Design review of a minibinder against FliW

A helical phenylalanine marks the binding site on FliW, a flagellar assembly factor from Eubacteriales. Both a strand and a helix of the starting design, a 73-residue minibinder, rest against it.

Target sequence: MVQVTTTRFGVLEAKEEDLIHFPLGMLAFEDLKEYLLLPVADNPVFYWLQAVQEPAVAFLLVDPFMVFPGYEVELNLLHNETLQADGPKQVVIYAVVTIPPSGVKDMTANLLGPVAVNLGAKKGLQLVLEGTRYTTRHSLFQPEKPQPAQAASRKEAGGCW

Starting design: GGRERPDGTFVFRDDEERIRAQRALERENERRLAENESLRRLIERMRENGELPEASVELLKRNPRLQRLYLER

Predicted complex (target, then binder):
């Protein structure tokens, strides 16, 4: 059992086999390599990716294909090896969501840097979809032009980057 | 979810098979987490959080086909 202290959820106890290893971490948080993927109850759309080593660091995740029907993600052979994925059915894809101070109606998704997870092997990887038109700030509710991108950063707000 | 190309690359897009496969993996993970009491209690408490349930409903309203497929799993 591993004790996971979080600013948003209090103190949790998790099995080591429930932790997900990100060999390269997340962008801007490369030194944080262990995570817990927490469902939002009654909500098939959102998940929290909670860092084990830093109580204040968590990312809010969404299934981007539910929100952006034309969205595509390709994993190359190196991605597959990093994820220890023998086939695509082992892998789930998420986008990181940022909720600005103006609230949920203005939330954005990072479609340039999706998060891939092999839930069986407990491996995760944040990609960069180079050569695509995707950005780090795609509006979930409004078809507006993208805002200037802001890098993900460490903040105590928990999951709102 | 997703499809494998002959060269071994994986491609993920909006289709019913991807949705079903991803949701099945997520449900199994949620089941395994709920075997731990502290995580089960957390998952139950999150059911009561306010803004994310509303955001989920709004997203699903914008995609009725996905709402049908995603919620009927």
């Amino acid at each position: 059992m591993v004790q996971v202290t979080t600013t948003r959820f209090g103190v949790l106890e998790a099995k080591e086999e429930d932790l997900i290893h990100f060999p390269l971490g997340m962008l801007a948080f490369e030194d944080l390599k262990e995570y817990l993927l927490l469902p939002v109850a009654d909500n098939p759309v959102f998940y929290w990716l909670q860092a084990v080593q830093e109580p204040a660091v968590a990312f809010l995740l969404v299934d981007p294909f539910m929100v952006f029907p034309g969205y595509e993600v390709e994993l190359n052979l190196l991605h597959n090896e990093t994820l220890q994925a023998d086939g695509p059915k082992q892998v789930v894809i998420y986008a990181v969501v940022t909720i600005p101070p103006s609230g949920v109606k203005d939330m954005t998704a990072n479609l340039l840097g999706p998060v891939a997870v092999n839930l069986g092997a407990k491996k995760g990887l944040q990609l960069v979809l180079e050569g695509t038109r995707y950005t780090t700030r795609h509006s979930l509710f409004q078809p507006e032009k993208p805002q200037p991108a802001q890098a993900a950063s460490r903040k105590e707000a928990g999951g709102c980057w | 979810g997703g499809r494998e190309r002959p060269d071994g690359t994986f491609v993920f897009r909006d289709d019913e098979e991807r949705i079903r496969a991803q949701r099945a993996l997520e449900r199994e993970n949620e089941r395994r987490l709920a075997e731990n009491e502290s995580l089960r209690r957390l998952i139950e408490r999150m059911r009561e959080n306010g803004e994310l349930p509303e955001a989920s409903v709004e997203l699903l309203k914008r995609n009725p086909r996905l709402q049908r497929l995603y919620l009927e799993r």

That phenylalanine is target F65, and it meets binder F12 and R18. The binder's second strand pairs with target V73 and L75, while its four helices spread over the rest of the site. All structures and binding changes here are computational predictions, not observations. Each candidate is built on the best design so far and compared with it, and every edit is to the binder.

1. N29H changes a residue in the first helix that touches target L119 and hydrogen-bonds to K122. The predicted outcome for engagement of the target is an improvement, and the edit is carried forward. The histidine keeps target L119, gives up K122, and lies against L37 while bonding to its backbone. The added packing of the ring is a plausible reason.

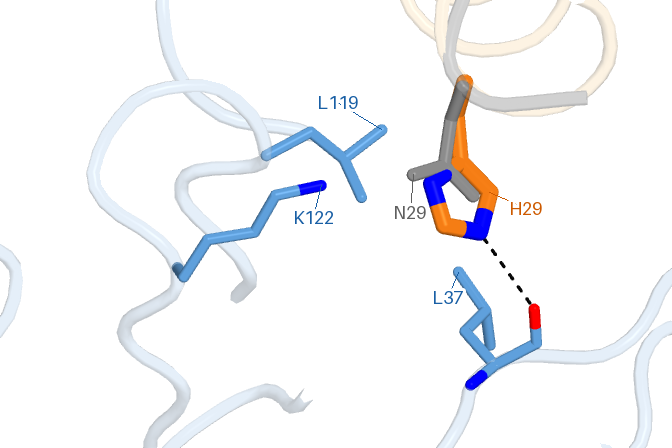
Binder edit N29H beside target L37, L119 and K122, with the old side chain gray, the new one orange and target residues blue. The close-ups each come from a single predicted structure, whose polar contacts are dashed; a bond that most other predictions lack is treated as absent in the text.

2. S56L replaces a serine in the third helix that rests on target V45. This sequence is predicted to bind with essentially unchanged tightness and is set aside. The leucine reaches target N43 as well as V45, but binder L60 loses V45, so packing may simply be redistributed.

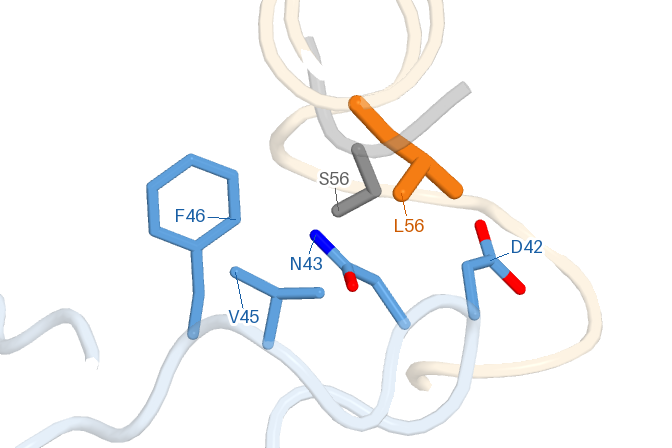
Binder edit S56L with target D42, N43, V45 and F46.

3. D14L alters a loop aspartate lying against target F65. Under this edit, modelled affinity holds steady, and the aspartate stays. The leucine meets target P69 instead, apparently exchanging one contact for another of similar worth.

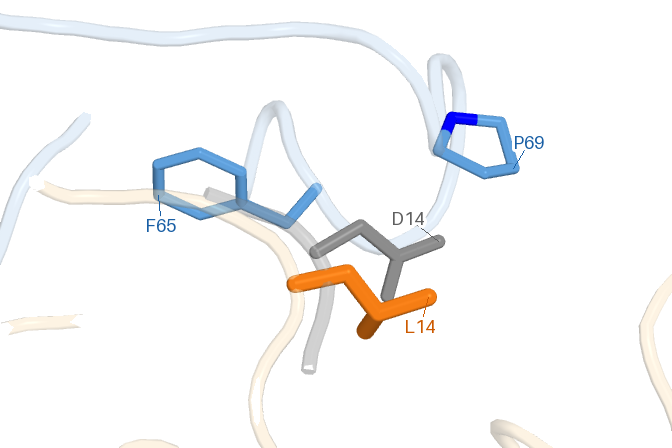
Binder edit D14L with target F65 and P69.

4. N63Q lengthens a loop side chain that hydrogen-bonds to the backbone of target M66. If it is made, binding is expected to be comparable, so it is not kept. The glutamine loses the bond and only grazes target M66 and V67, which suggests that this bond contributes little.

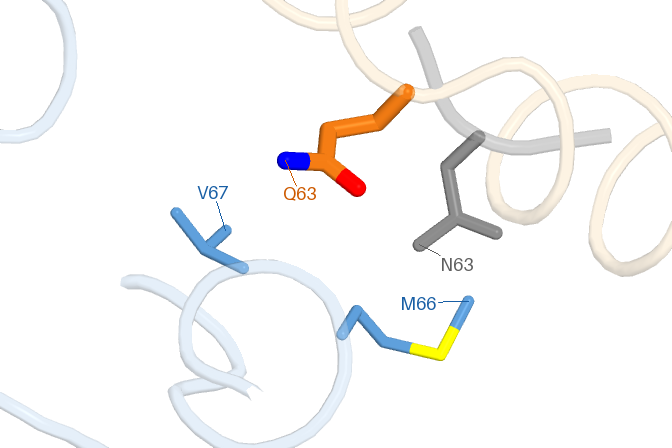
Binder edit N63Q with target M66 and V67.

5. I43R puts a charge in the second helix, where isoleucine contacts target P39 and A41. The variant is predicted to bind on par with the best design so far and is not adopted. The arginine retains only target A41 and forms no salt bridge. Its aliphatic stem may partly stand in for the isoleucine.

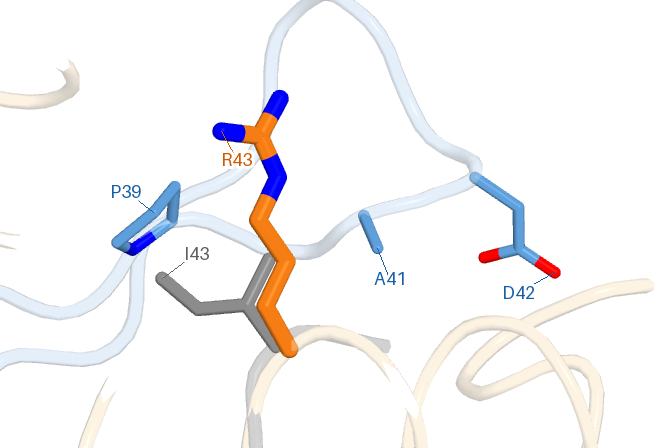
Binder edit I43R with target P39, A41 and D42.

6. L25D/I43Y/Y70Q spans three helices. Binder L25 sits on target Q90 and V92, and binder I43 on target P39 and A41. Binder Y70 touches target N43 and M66 and bonds to the P44 backbone. Computed affinity comes out even, and none of the edits is kept. The aspartate makes little contact and the glutamine rests only on target P44, while the new tyrosine preserves the isoleucine's contacts and bonds to the backbone of target D42. Gains and losses may cancel.

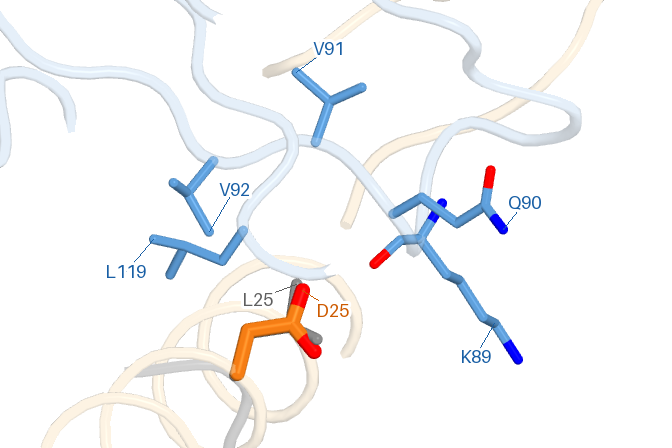
Binder edit L25D with target K89, Q90, V92 and L119.

7. R13G/M46Q/S56L replaces an arginine salt-bridged to target E72, a methionine against target F9 and V40, and the serine on target V45. The predicted result is improved engagement, and all three edits are carried forward. The glycine loses the salt bridge, the glutamine keeps only target F9, and the leucine covers target N43 and V45. Binder D14 gains a hydrogen bond to the backbone of target G70, perhaps because the adjacent glycine lets the loop settle differently. S56L made no difference alone, and no single edit can take the credit.

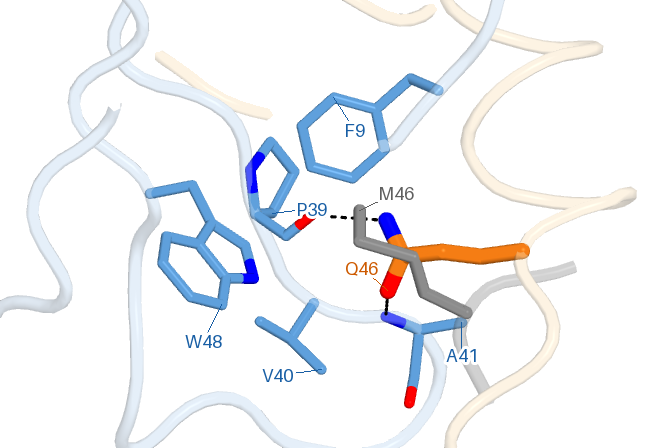
Binder edit M46Q with target F9, P39, V40, A41 and W48.

8. T9S/E30A/L69A shortens three side chains. The threonine touches target E74, the glutamate lies on target P39 and Y47 and bonds to the latter, and the leucine covers target M66. This sequence is predicted to bind more loosely and is dropped. The serine adds a hydrogen bond to target E74, but the alanines scarcely reach target P39 and M66. The lost contacts probably outweigh the new bond.

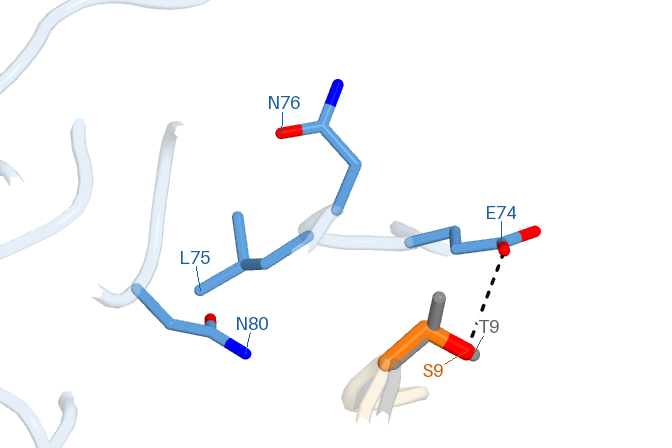
Binder edit T9S with target E74, L75, N76 and N80.

9. R18F/E30A/P53A replaces an arginine that touches target F65 and pairs with D63, the glutamate on target P39 and Y47, and a proline that brushes target N43. Predicted affinity holds steady, and the edits are not kept. Binder F18 and A53 find no stable partner, while binder A30 still touches target P39. The salt bridge and the glutamate both look replaceable here, possibly because binder I19 takes up target F65 and binder E26 bonds to target Y47.

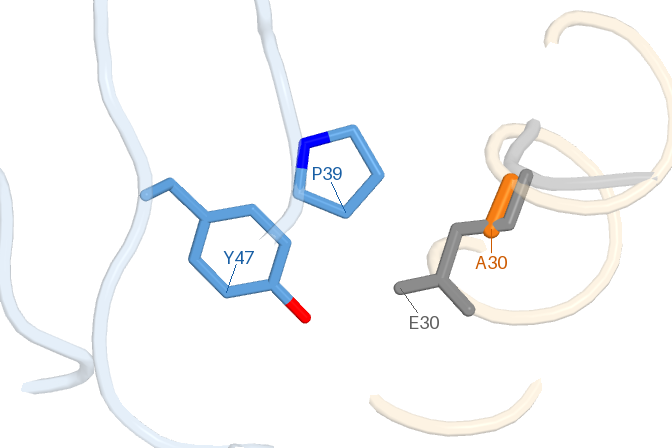
Binder edit E30A with target P39 and Y47.

10. L39I moves the branch point of a side chain in the second helix that leans on target L12. Binding is expected to be comparable, and the leucine stays. The isoleucine only skims target L12, E13 and L38, so a close fit here appears to matter little.

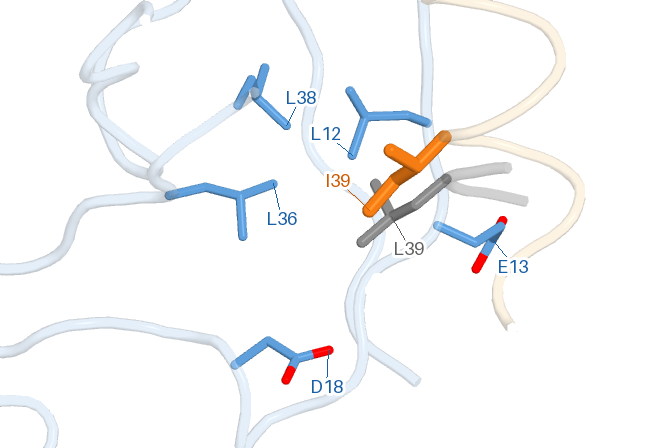
Binder edit L39I with target L12, E13 and L38.

11. Q46M restores the original methionine where glutamine touches target F9. The variant is modelled as binding on par with the best design so far, which keeps its glutamine. The methionine also contacts target F9, suggesting that either long, flexible chain serves and that M46Q is not essential to the gain in candidate 7.

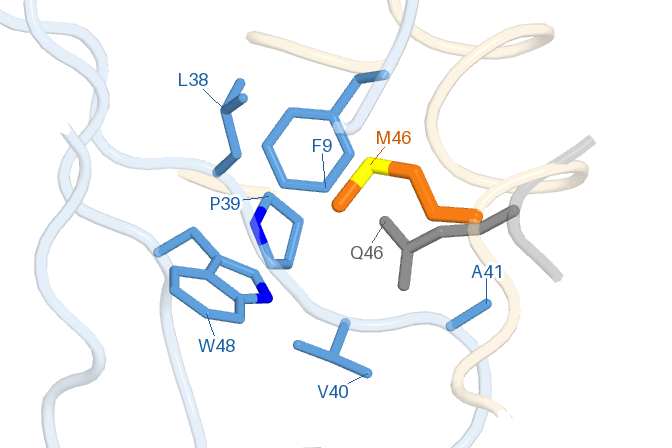
Binder edit Q46M with target F9, L38, V40 and W48.

12. G13R/H29N/L56S restores three starting residues. The glycine hardly meets the target, the histidine engages target L37 and L119, and the leucine covers target N43 and V45. Computed affinity comes out behind, and the reversions are discarded. The arginine regains its salt bridge to target E72, and the serine bonds to target N43 while touching V45. The asparagine bonds to target K122 and the L37 backbone but lacks the ring's packing against L37. These polar contacts seemingly fail to repay the reduced packing and the lost bond between binder D14 and target G70.

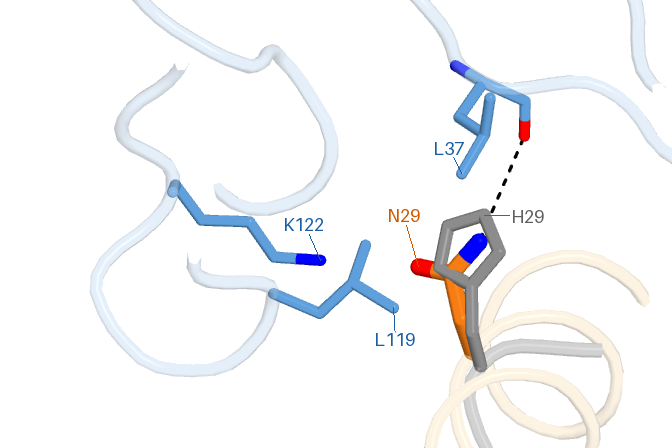
Binder edit H29N with target L37, L119 and K122.

13. L25M changes the leucine in the first helix that sits on target Q90 and V92. The predicted outcome is no real change in engagement, and the leucine remains. The methionine holds both contacts and extends to target K89. Together with the aspartate in candidate 6, this points to a permissive position.

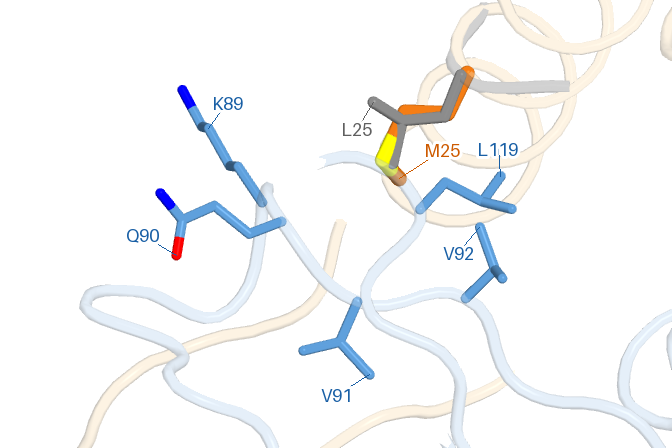
Binder edit L25M with target K89, Q90, V92 and L119.

14. F12Y/R18M/L59F edits the second strand and two helices. Binder F12 nests among target F65, L75, P88, V91 and I93. Binder R18 engages target D63 and F65, and binder L59 meets target F46, V67 and F141. This sequence is predicted to bind far more loosely and is rejected. The tyrosine keeps its neighbors and bonds to the backbone of target P88, the new phenylalanine adds target L140, and the methionine has no lasting contact. The contacts alone do not explain so large a loss, since candidate 9 also lacks the salt bridge. A hydroxyl in a nonpolar pocket or crowding at binder position 59 may contribute, as may the new proximity of binder E26 to the like-charged target D63.

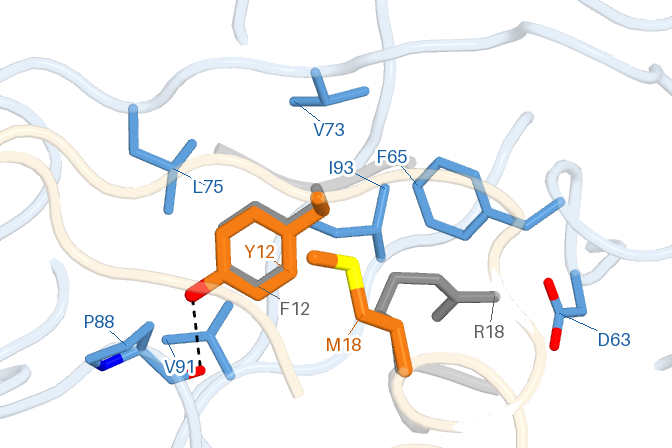
Binder edits F12Y/R18M with target D63, F65, L75, P88, V91 and I93.

15. F10Y adds a hydroxyl to a strand residue lying against target L75, N80, A85, G87 and P88. Modelled affinity stays level, and the phenylalanine is retained. The tyrosine preserves those contacts and bonds to the backbone of target A85 and G87. The new bonds may just repay the cost of stripping water from the hydroxyl.

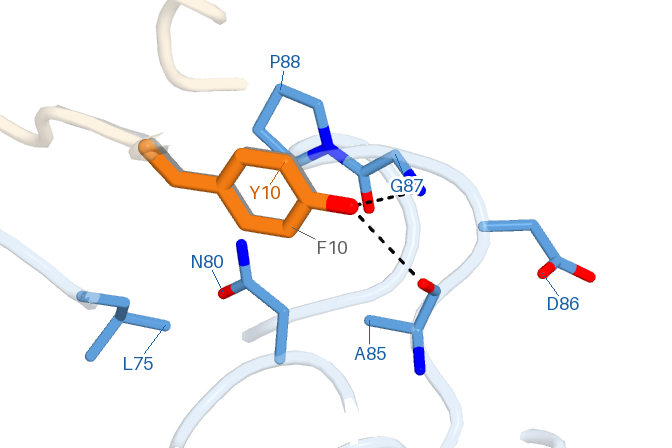
Binder edit F10Y with target L75, N80, A85, G87 and P88.

16. I19M/A55L/E58I replaces an isoleucine on target M66, an alanine against target F46 and V104, and a glutamate on target F141. With these edits, binding is expected to be poorer, and they are dropped. Binder positions 19 and 58 keep their partners, while the leucine trades target V104 for M107 and F141. Binder E51 and E54 lose target I99 and V104, respectively. Extra bulk at position 55 may displace the third helix, though that edit is not isolated.

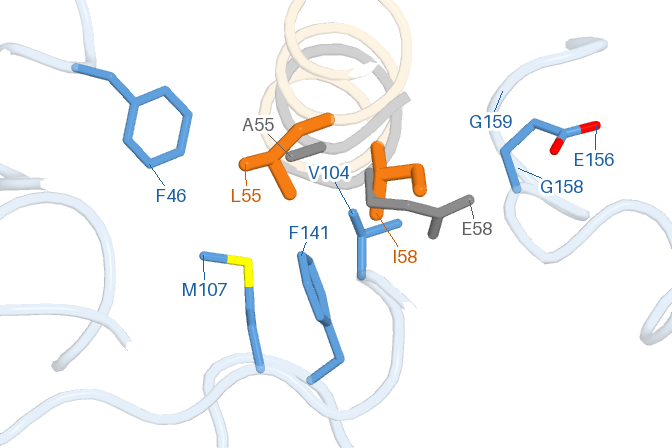
Binder edits A55L/E58I with target F46, V104, M107 and F141.

17. V11Y/G13Y/L56S changes a valine that grazes target E72 and V73, the glycine lightly touching target F65 and Y71, and the leucine on target N43 and V45. The variant is predicted to bind more weakly than the best design so far and is not kept. Binder Y11 lies against target E72 and bonds to it, but binder Y13 and S56 make only faint contact. As in candidate 12, the bond from binder D14 to target G70 disappears, and losing the glycine, the leucine or both is a likely cause of the decline.

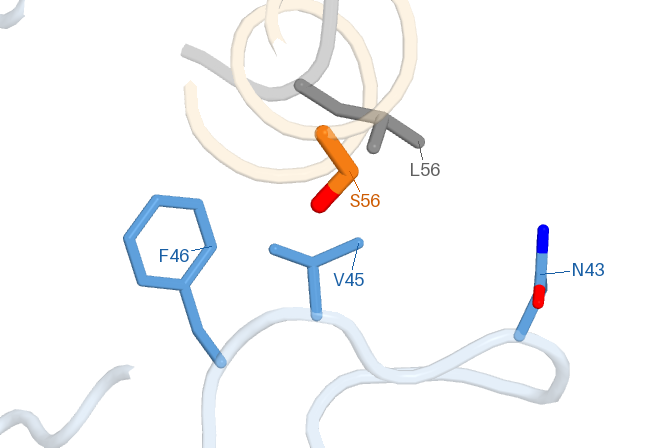
Binder edit L56S with target N43, V45 and F46.

The best design overall is candidate 7, which carries R13G/H29/M46Q/S56L, its histidine inherited from N29H. It is predicted to bind far better than the starting design, and its interface is modelled with confidence.

Final design: GGRERPDGTFVFGDDEERIRAQRALEREHERRLAENESLRRLIERQRENGELPEALVELLKRNPRLQRLYLER

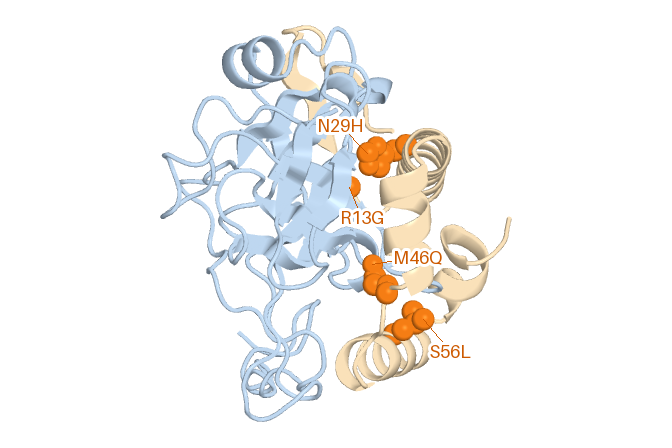
The whole final complex, with the target pale blue, the binder pale orange and the side chains that differ from the start as orange spheres.

The predictions favor a binder that pairs a strand with target V73 and L75 and presents aromatic rings from it. Binder position 10 accepts phenylalanine or tyrosine, while phenylalanine is the safer choice at 12, in the pocket beside target F65. Histidine at binder position 29, against target L37 and L119, is the only edit predicted to help on its own. Glycine at 13 and leucine at 56 are best kept together, since their shares remain unresolved. Around target F46, the favored binder surface is nonpolar, with leucines at 52 and 59 and a small alanine at 55.

Binder positions 25, 39, 43, 46 and 63 tolerate the alternatives tried, and an added hydrogen bond or salt bridge does not reliably raise predicted affinity. The changes to avoid are known only as combinations: F12Y/R18M/L59F above all, then I19M/A55L/E58I, the shortening in T9S/E30A/L69A, and sets that replace both binder G13 and L56.